The target is fatty acid binding protein 1-B.1 from Danio, a member of a family of small lipid carriers. The site spans a helical stretch, the loop that follows it, and nearby strands and turns, offering a mix of hydrophobic side chains, charges and exposed backbone.

Target sequence: MPFSGKFELEKYEGWEEFMTAIGHQELLKKANDGKTQFEIQENGNDYCLTTRSGGKVLNNSFTIGQDTEIQMLSGDKVKTVVHKDGQKLKAALGNITLTWELLDENTLLITLSTADNVAYKRFSKRVA

The binder is a nanobody, numbered sequentially along its chain rather than by an antibody scheme.

Starting sequence: QVQLVETGGGLVQPGGSLRLSCTASGFTSSYNTMTWYRQAPGKQRELVAVIYINEGDTNYTDSVRGRFTISRDNTKNMVYLQMNSLKPEDTAVYYCNVFLNPSWGQGTQVTVSS

In silico complex, binder last:
Amino acid sequence: MPFSGKFELEKYEGWEEFMTAIGHQELLKKANDGKTQFEIQENGNDYCLTTRSGGKVLNNSFTIGQDTEIQMLSGDKVKTVVHKDGQKLKAALGNITLTWELLDENTLLITLSTADNVAYKRFSKRVA
Amino acid sequence: QVQLVETGGGLVQPGGSLRLSCTASGFTSSYNTMTWYRQAPGKQRELVAVIYINEGDTNYTDSVRGRFTISRDNTKNMVYLQMNSLKPEDTAVYYCNVFLNPSWGQGTQVTVSS
């Protein structure tokens, strides 16, 4: 299944639990609950990820296995390496894991998780 | 690795003021989100304030709103917490942190007592 495509956020879960677990609860900031688009362009080991949410456009480009910097919607930037394991892209952000996974041809799951498996999950549906 | 140093704590009477400082160093990334937390004896660490540096947006937990102000130094990697009208319930160790950093500094003790 190719990662390339456009996806729209359908649902999310675990935001408050995740932020509490990592000690970074933000009382007024919540996960976007609609109209978030995520576009992936996959060309060999090269990826361009575009997130469109609330009038913001966030672009990330990386090559599997090479040092990169990932910008989060918060505006924070984190140095990491993205690895590919089957239908899953995975990056370590210290003790936090960020993954992108195709659950099926039409479902993209993006997860932030702790080592204790407290997770913030975003489910997006392919629209193109 | 990020290194966080909190300073400015101390003993103060009810109604008094303190200004806490947070210096963050050792970054391999650029941060936009800075937070203050506190932990009272026997309690869990709780969020106090957040600042989004590029936007200038701030927010606070309800118990400190109107009394505490989070701010930054435009020329330094420093973030402040101005604490006014302090109450005994504000007694805690105060910690700052940056987004997605699992490590904590030693904190700075604030004690509000008559």

Nothing here is measured; all structures and binding effects are model predictions. Each step makes replacements in the binder's best sequence so far, the parent sequence, and is compared with it.

Problem: Does binding get worse or better with Asn32 to Met, in CDR1?

Solution: Worse, the model predicts. Asn32 hydrogen-bonds to the backbone of target Ser74 and lies against Gly75 and Asp76. The variant cannot be placed reliably, but methionine lacks the amide, and losing that polar anchor is a plausible cause.

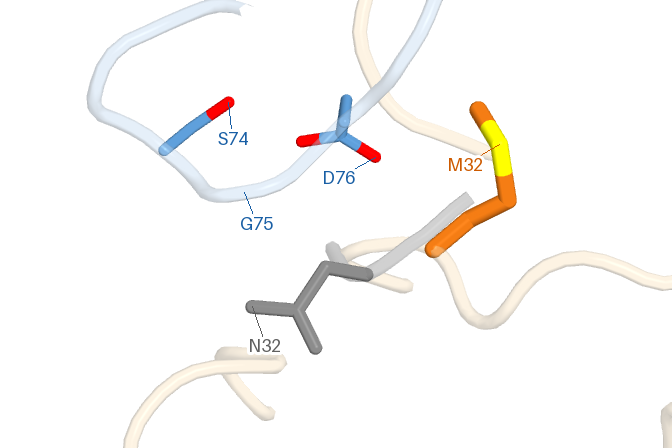
Asn32 to Met, overlaid on the parent pose near target Ser74, Gly75 and Asp76, with the old side chain gray, the new one orange and target residues blue. In every panel, a dashed line is a polar contact in that particular model; the text goes by what most predictions agree on, which may be fewer bonds.

Problem: A quick check on Thr28 to Ile, Ser30 to Asn and Thr33 to Ile, all in CDR1: gain, loss or wash?

Solution: A large predicted loss. In the parent sequence, Thr28 rests on target Lys79, Ser30 pairs its backbone with Lys77, and Thr33 hydrogen-bonds to Asp76. No dependable pose emerges, and we cannot single out a culprit.

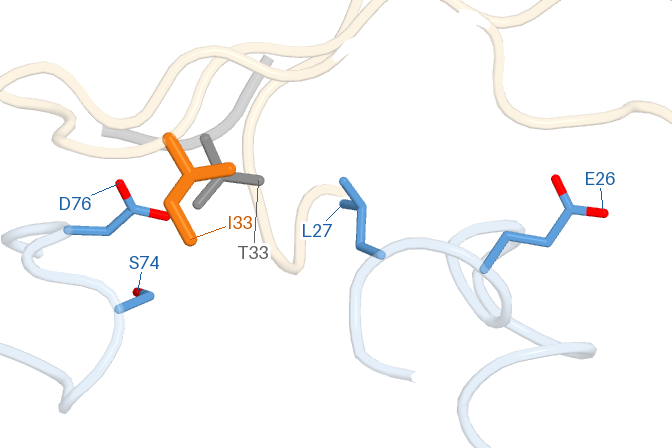
Thr33 to Ile, with target Glu26, Leu27, Ser74 and Asp76.

Problem: With Pro102 to Val in CDR3, would the binder hold on more firmly?

Solution: No, about as firmly as before, by prediction. Proline touches target Asn95; valine keeps that contact and also reaches Ile22. The extra hydrophobic touch seems too little to matter, and the parent sequence stays.

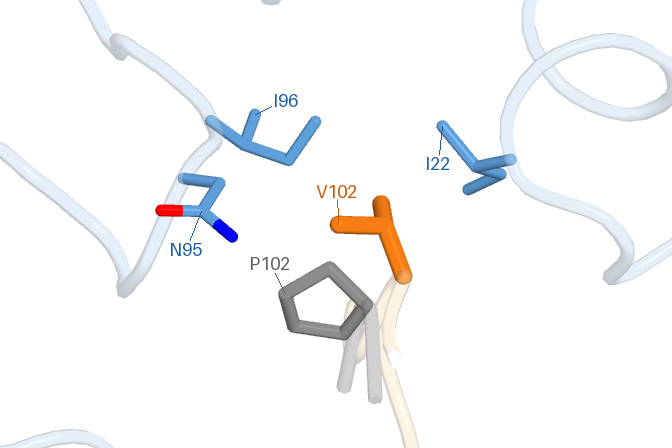
Pro102 to Val, with target Ile22, Asn95 and Ile96.

Problem: What consequence do Ser29 to Ile and Thr35 to Asn in CDR1, with Pro102 to Asn in CDR3, have for binding?

Solution: Predicted binding becomes much weaker, and the pose is uncertain. Ser29 hydrogen-bonds to the backbone of target Lys77 and Lys79, which an isoleucine side chain cannot do. That may contribute, but Pro102 beside target Asn95 changes too, as does Thr35, which has no steady target contact.

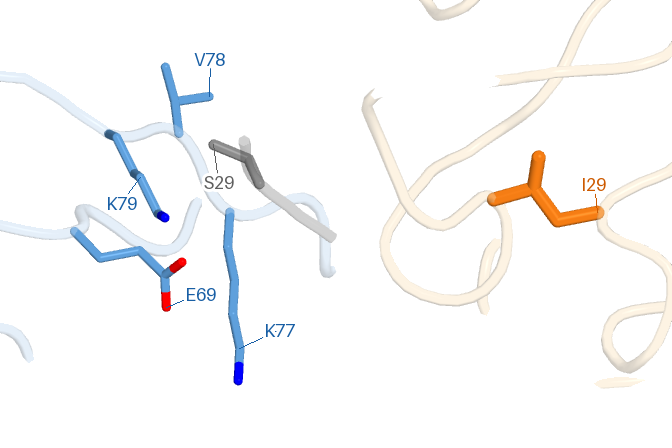
Ser29 to Ile, overlaid on the parent pose near target Glu69, Lys77, Val78 and Lys79.

Problem: Would a variant with Thr33 to Ile in CDR1, plus Leu100 to Tyr and Pro102 to Ile in CDR3, outcompete the parent sequence?

Solution: Yes, the model expects so, and all three carry forward. Leu100 touches target Ile22, whereas tyrosine spreads across Met72, Ser74, Asp76, Leu93 and Ile96. Ile102 contacts target Ile22 as well as Asn95. Ile33 gives up threonine's side-chain bond to target Asp76, keeps the backbone one and leans on Ser74. Elsewhere, binder Phe27 gains a backbone bond to target Lys79, while Ser29 loses its bond there. The ring's broad coverage is an attractive explanation, but the credit belongs to the set.

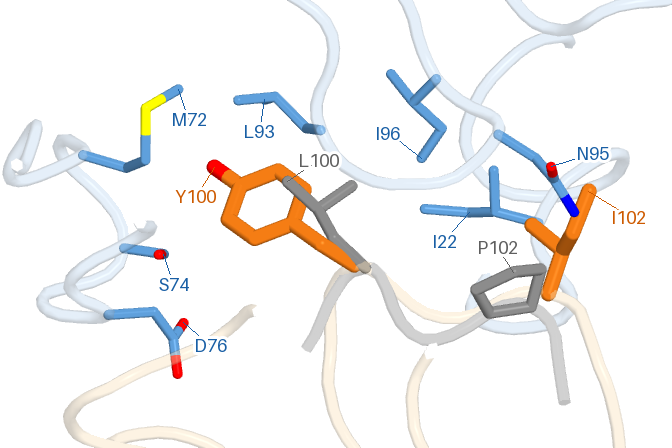
Leu100 to Tyr and Pro102 to Ile, with target Ile22, Met72, Ser74, Asp76, Leu93, Asn95 and Ile96.

Problem: What is the expected affinity change for Ser30 to Asn alone?

Solution: A predicted decrease. Both residues lie against target Lys77 and pair with its backbone, so the contacts do not explain the loss.

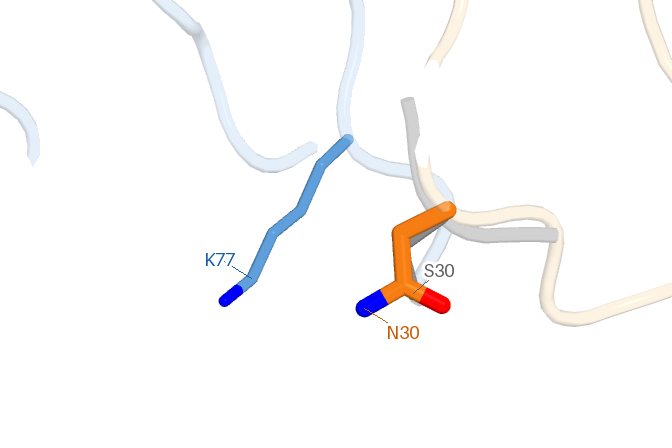
Ser30 to Asn, beside target Lys77.

Problem: Does binding get worse or better with Ser30 to Tyr?

Solution: Better, in the model, and Tyr30 joins the parent sequence. The contacts with target Lys77 persist, while binder Ile33 loses its backbone bond to target Asp76. A ring may cover the lysine's long aliphatic stem better than serine or asparagine can, though the contacts alone do not establish this.

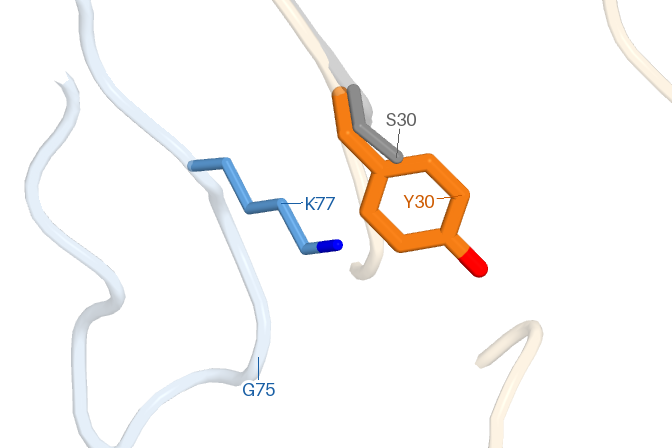
Ser30 to Tyr, with target Gly75 and Lys77.

Problem: Glu55 to Tyr, in CDR2: gain, loss or wash?

Solution: A large computed loss. Glu55 forms a salt bridge with target Lys56, whereas the neutral tyrosine finds no lasting partner. Binder Ser29 also slips off target Lys79. The charge pair appears to be an important anchor.

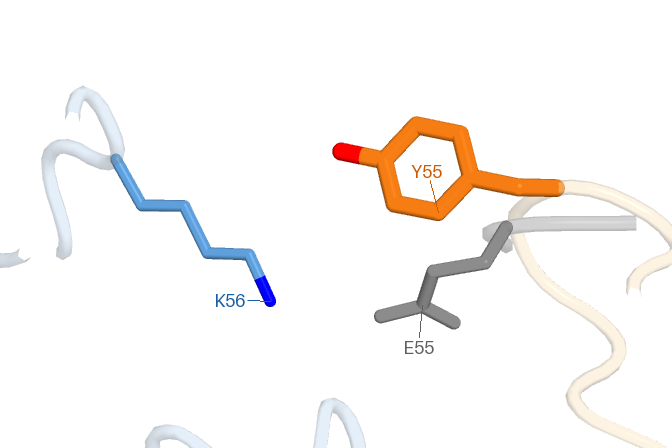
Glu55 to Tyr, near target Lys56.

Problem: With Thr28 to Lys, would the binder grip more firmly?

Solution: No, less firmly, the model predicts. Thr28 now only grazes target Lys77 and Val78. Lysine lies against Asp76 and Val78 and forms a salt bridge with Asp76, while framework Leu47 loses its backbone bond to target Glu26. Perhaps the bridge fails to repay the cost of shedding water from a charge near the target's own lysines.

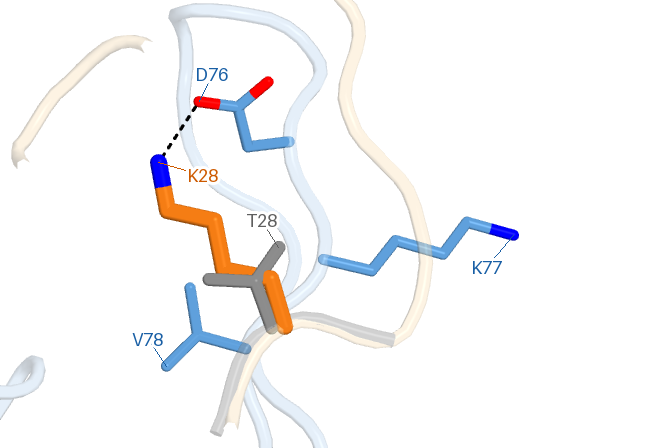
Thr28 to Lys, with target Asp76, Lys77 and Val78.

Problem: What follows for binding from returning Tyr30 to Ser, Ile33 to Thr and Tyr100 to Leu?

Solution: Predicted binding becomes weaker. Thr33 regains hydrogen bonding to target Asp76, where isoleucine makes only light contact. But Ser30 keeps just the backbone pairing with target Lys77, and Leu100 merely brushes the hydrophobic patch, losing tyrosine's hydrogen bond to Ser74. Aromatic coverage seems worth more than the recovered bonds, although the replacements are not separated here.

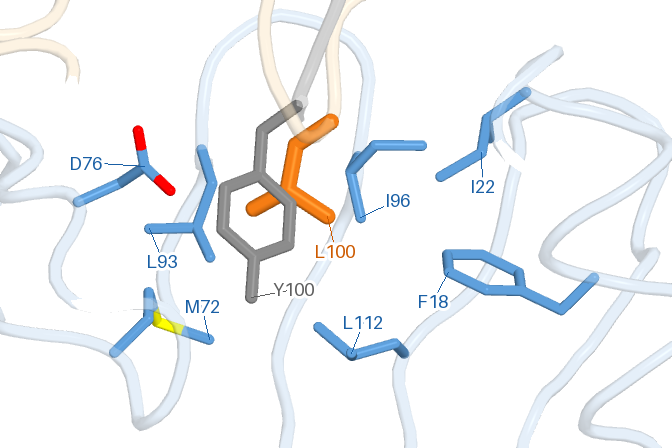
Tyr100 to Leu, with target Phe18, Ile22, Met72, Asp76, Leu93, Ile96 and Leu112.

Problem: Would Val98 to Asn, in CDR3, outcompete the parent sequence?

Solution: No, it is predicted to lose. Val98 bonds through its backbone to target His24, which asparagine hardly touches. Despite new contacts elsewhere, binder Phe27 loses its hold on target Val78, Lys79 and Leu93. Valine favors an extended backbone, so it may work by keeping the binder in shape.

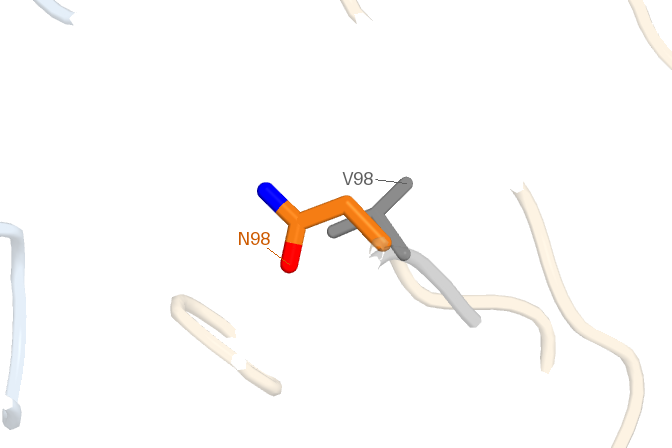
Val98 to Asn, with no target residue close enough to draw.

Problem: What affinity change should we expect from Ser29 to Glu, Tyr100 to His and Ile102 to Val?

Solution: A large predicted decrease, with no trustworthy pose. Ser29 now hydrogen-bonds to target Glu69, where another glutamate could be repelled. Histidine offers less hydrophobic surface than Tyr100, and valine shortens the side chain facing target Ile22 and Asn95. Any of these may contribute.

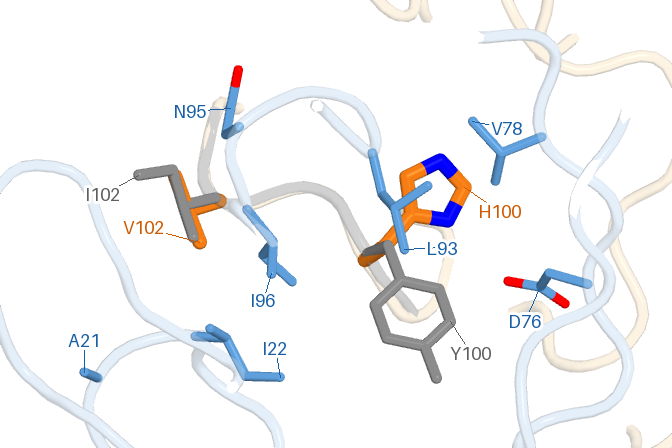
Tyr100 to His and Ile102 to Val, with target Ile22, Asp76, Leu93, Asn95 and Ile96.

Problem: Is binding worse or better with Ser29 to Arg?

Solution: Worse, by the model's reckoning. Arginine turns the hydrogen bond with target Glu69 into a salt bridge and keeps the backbone pairing with Lys77, but loses serine's side-chain bond to that backbone. The position seems to suit a small hydroxyl, which fits the failed combinations containing isoleucine and glutamate here.

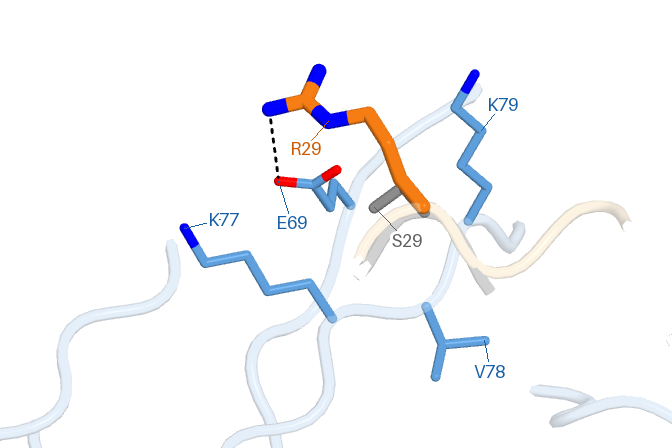
Ser29 to Arg, with target Glu69, Lys77, Val78 and Lys79.

Problem: Phe99 to Asn, in CDR3: gain, loss or wash?

Solution: A large predicted loss. Phe99 now nestles against target Met19, His24 and Ser74, with a backbone bond to His24. The variant's pose is unresolved, but a small polar amide is probably a poor substitute for the ring's hydrophobic bulk.

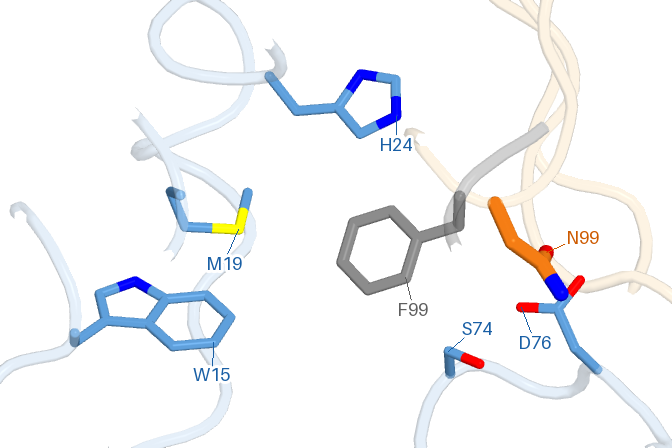
Phe99 to Asn, overlaid on the parent pose near target Trp15, Met19, His24, Ser74 and Asp76.

Problem: With Thr28 to Tyr, would the binder hold the target more firmly?

Solution: Yes, more firmly, as modelled, and Tyr28 is kept. Where threonine skims target Lys77 and Val78, the ring settles on Asp76 and Val78, and binder Ile33 recovers its backbone bond to Asp76. Lysine reaches the same pair and fares worse, suggesting that this spot prefers broad, uncharged contact.

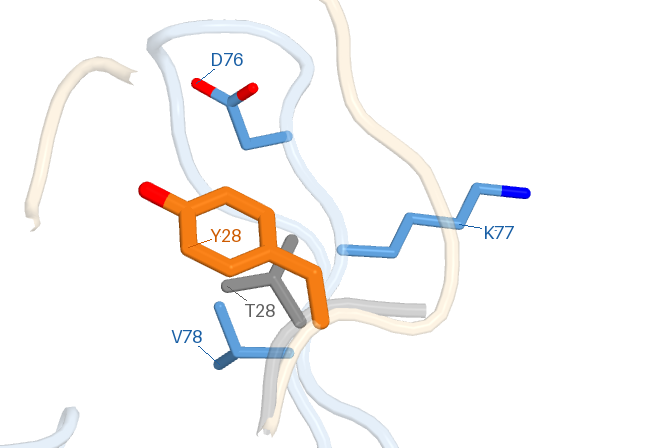
Thr28 to Tyr, with target Asp76, Lys77 and Val78.

This variant is the best overall, with a confidently modelled interface and much stronger predicted binding than the start. It carries Tyr28, Tyr30, Ile33, Tyr100 and Ile102.

Final sequence: QVQLVETGGGLVQPGGSLRLSCTASGFYSYYNIMTWYRQAPGKQRELVAVIYINEGDTNYTDSVRGRFTISRDNTKNMVYLQMNSLKPEDTAVYYCNVFYNISWGQGTQVTVSS

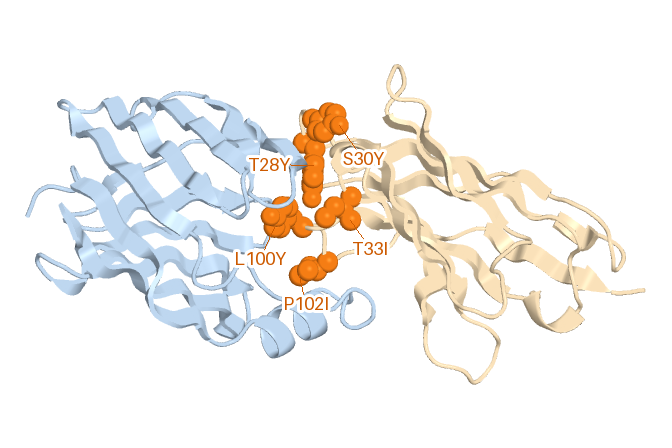
The final complex, target pale blue and binder pale orange, with side chains that differ from the start as orange spheres.

What, then, does this target want? Along its stretch from Ser74 to Lys79, the predictions favor a CDR1 that pairs with the backbone, keeps the small polar Ser29 and Asn32, and lays tyrosines at positions 28 and 30 over the target's side chains. In CDR3 they favor Val98 as a likely support, Phe99 against target Met19 and His24, and Tyr100 across target Met72, Leu93 and Ile96. Ile33 and Ile102 suit the design, though neither is tested alone. Binder Glu55 should keep its negative charge opposite target Lys56, while framework Tyr37 and Leu47, also untested, meet the target loop around His24.

The predictions argue against asparagine at binder positions 30, 98 and 99, against trading the polar anchors at 32 and 55 for bulk, and against positive charges at 28 and 29, even when they form a salt bridge.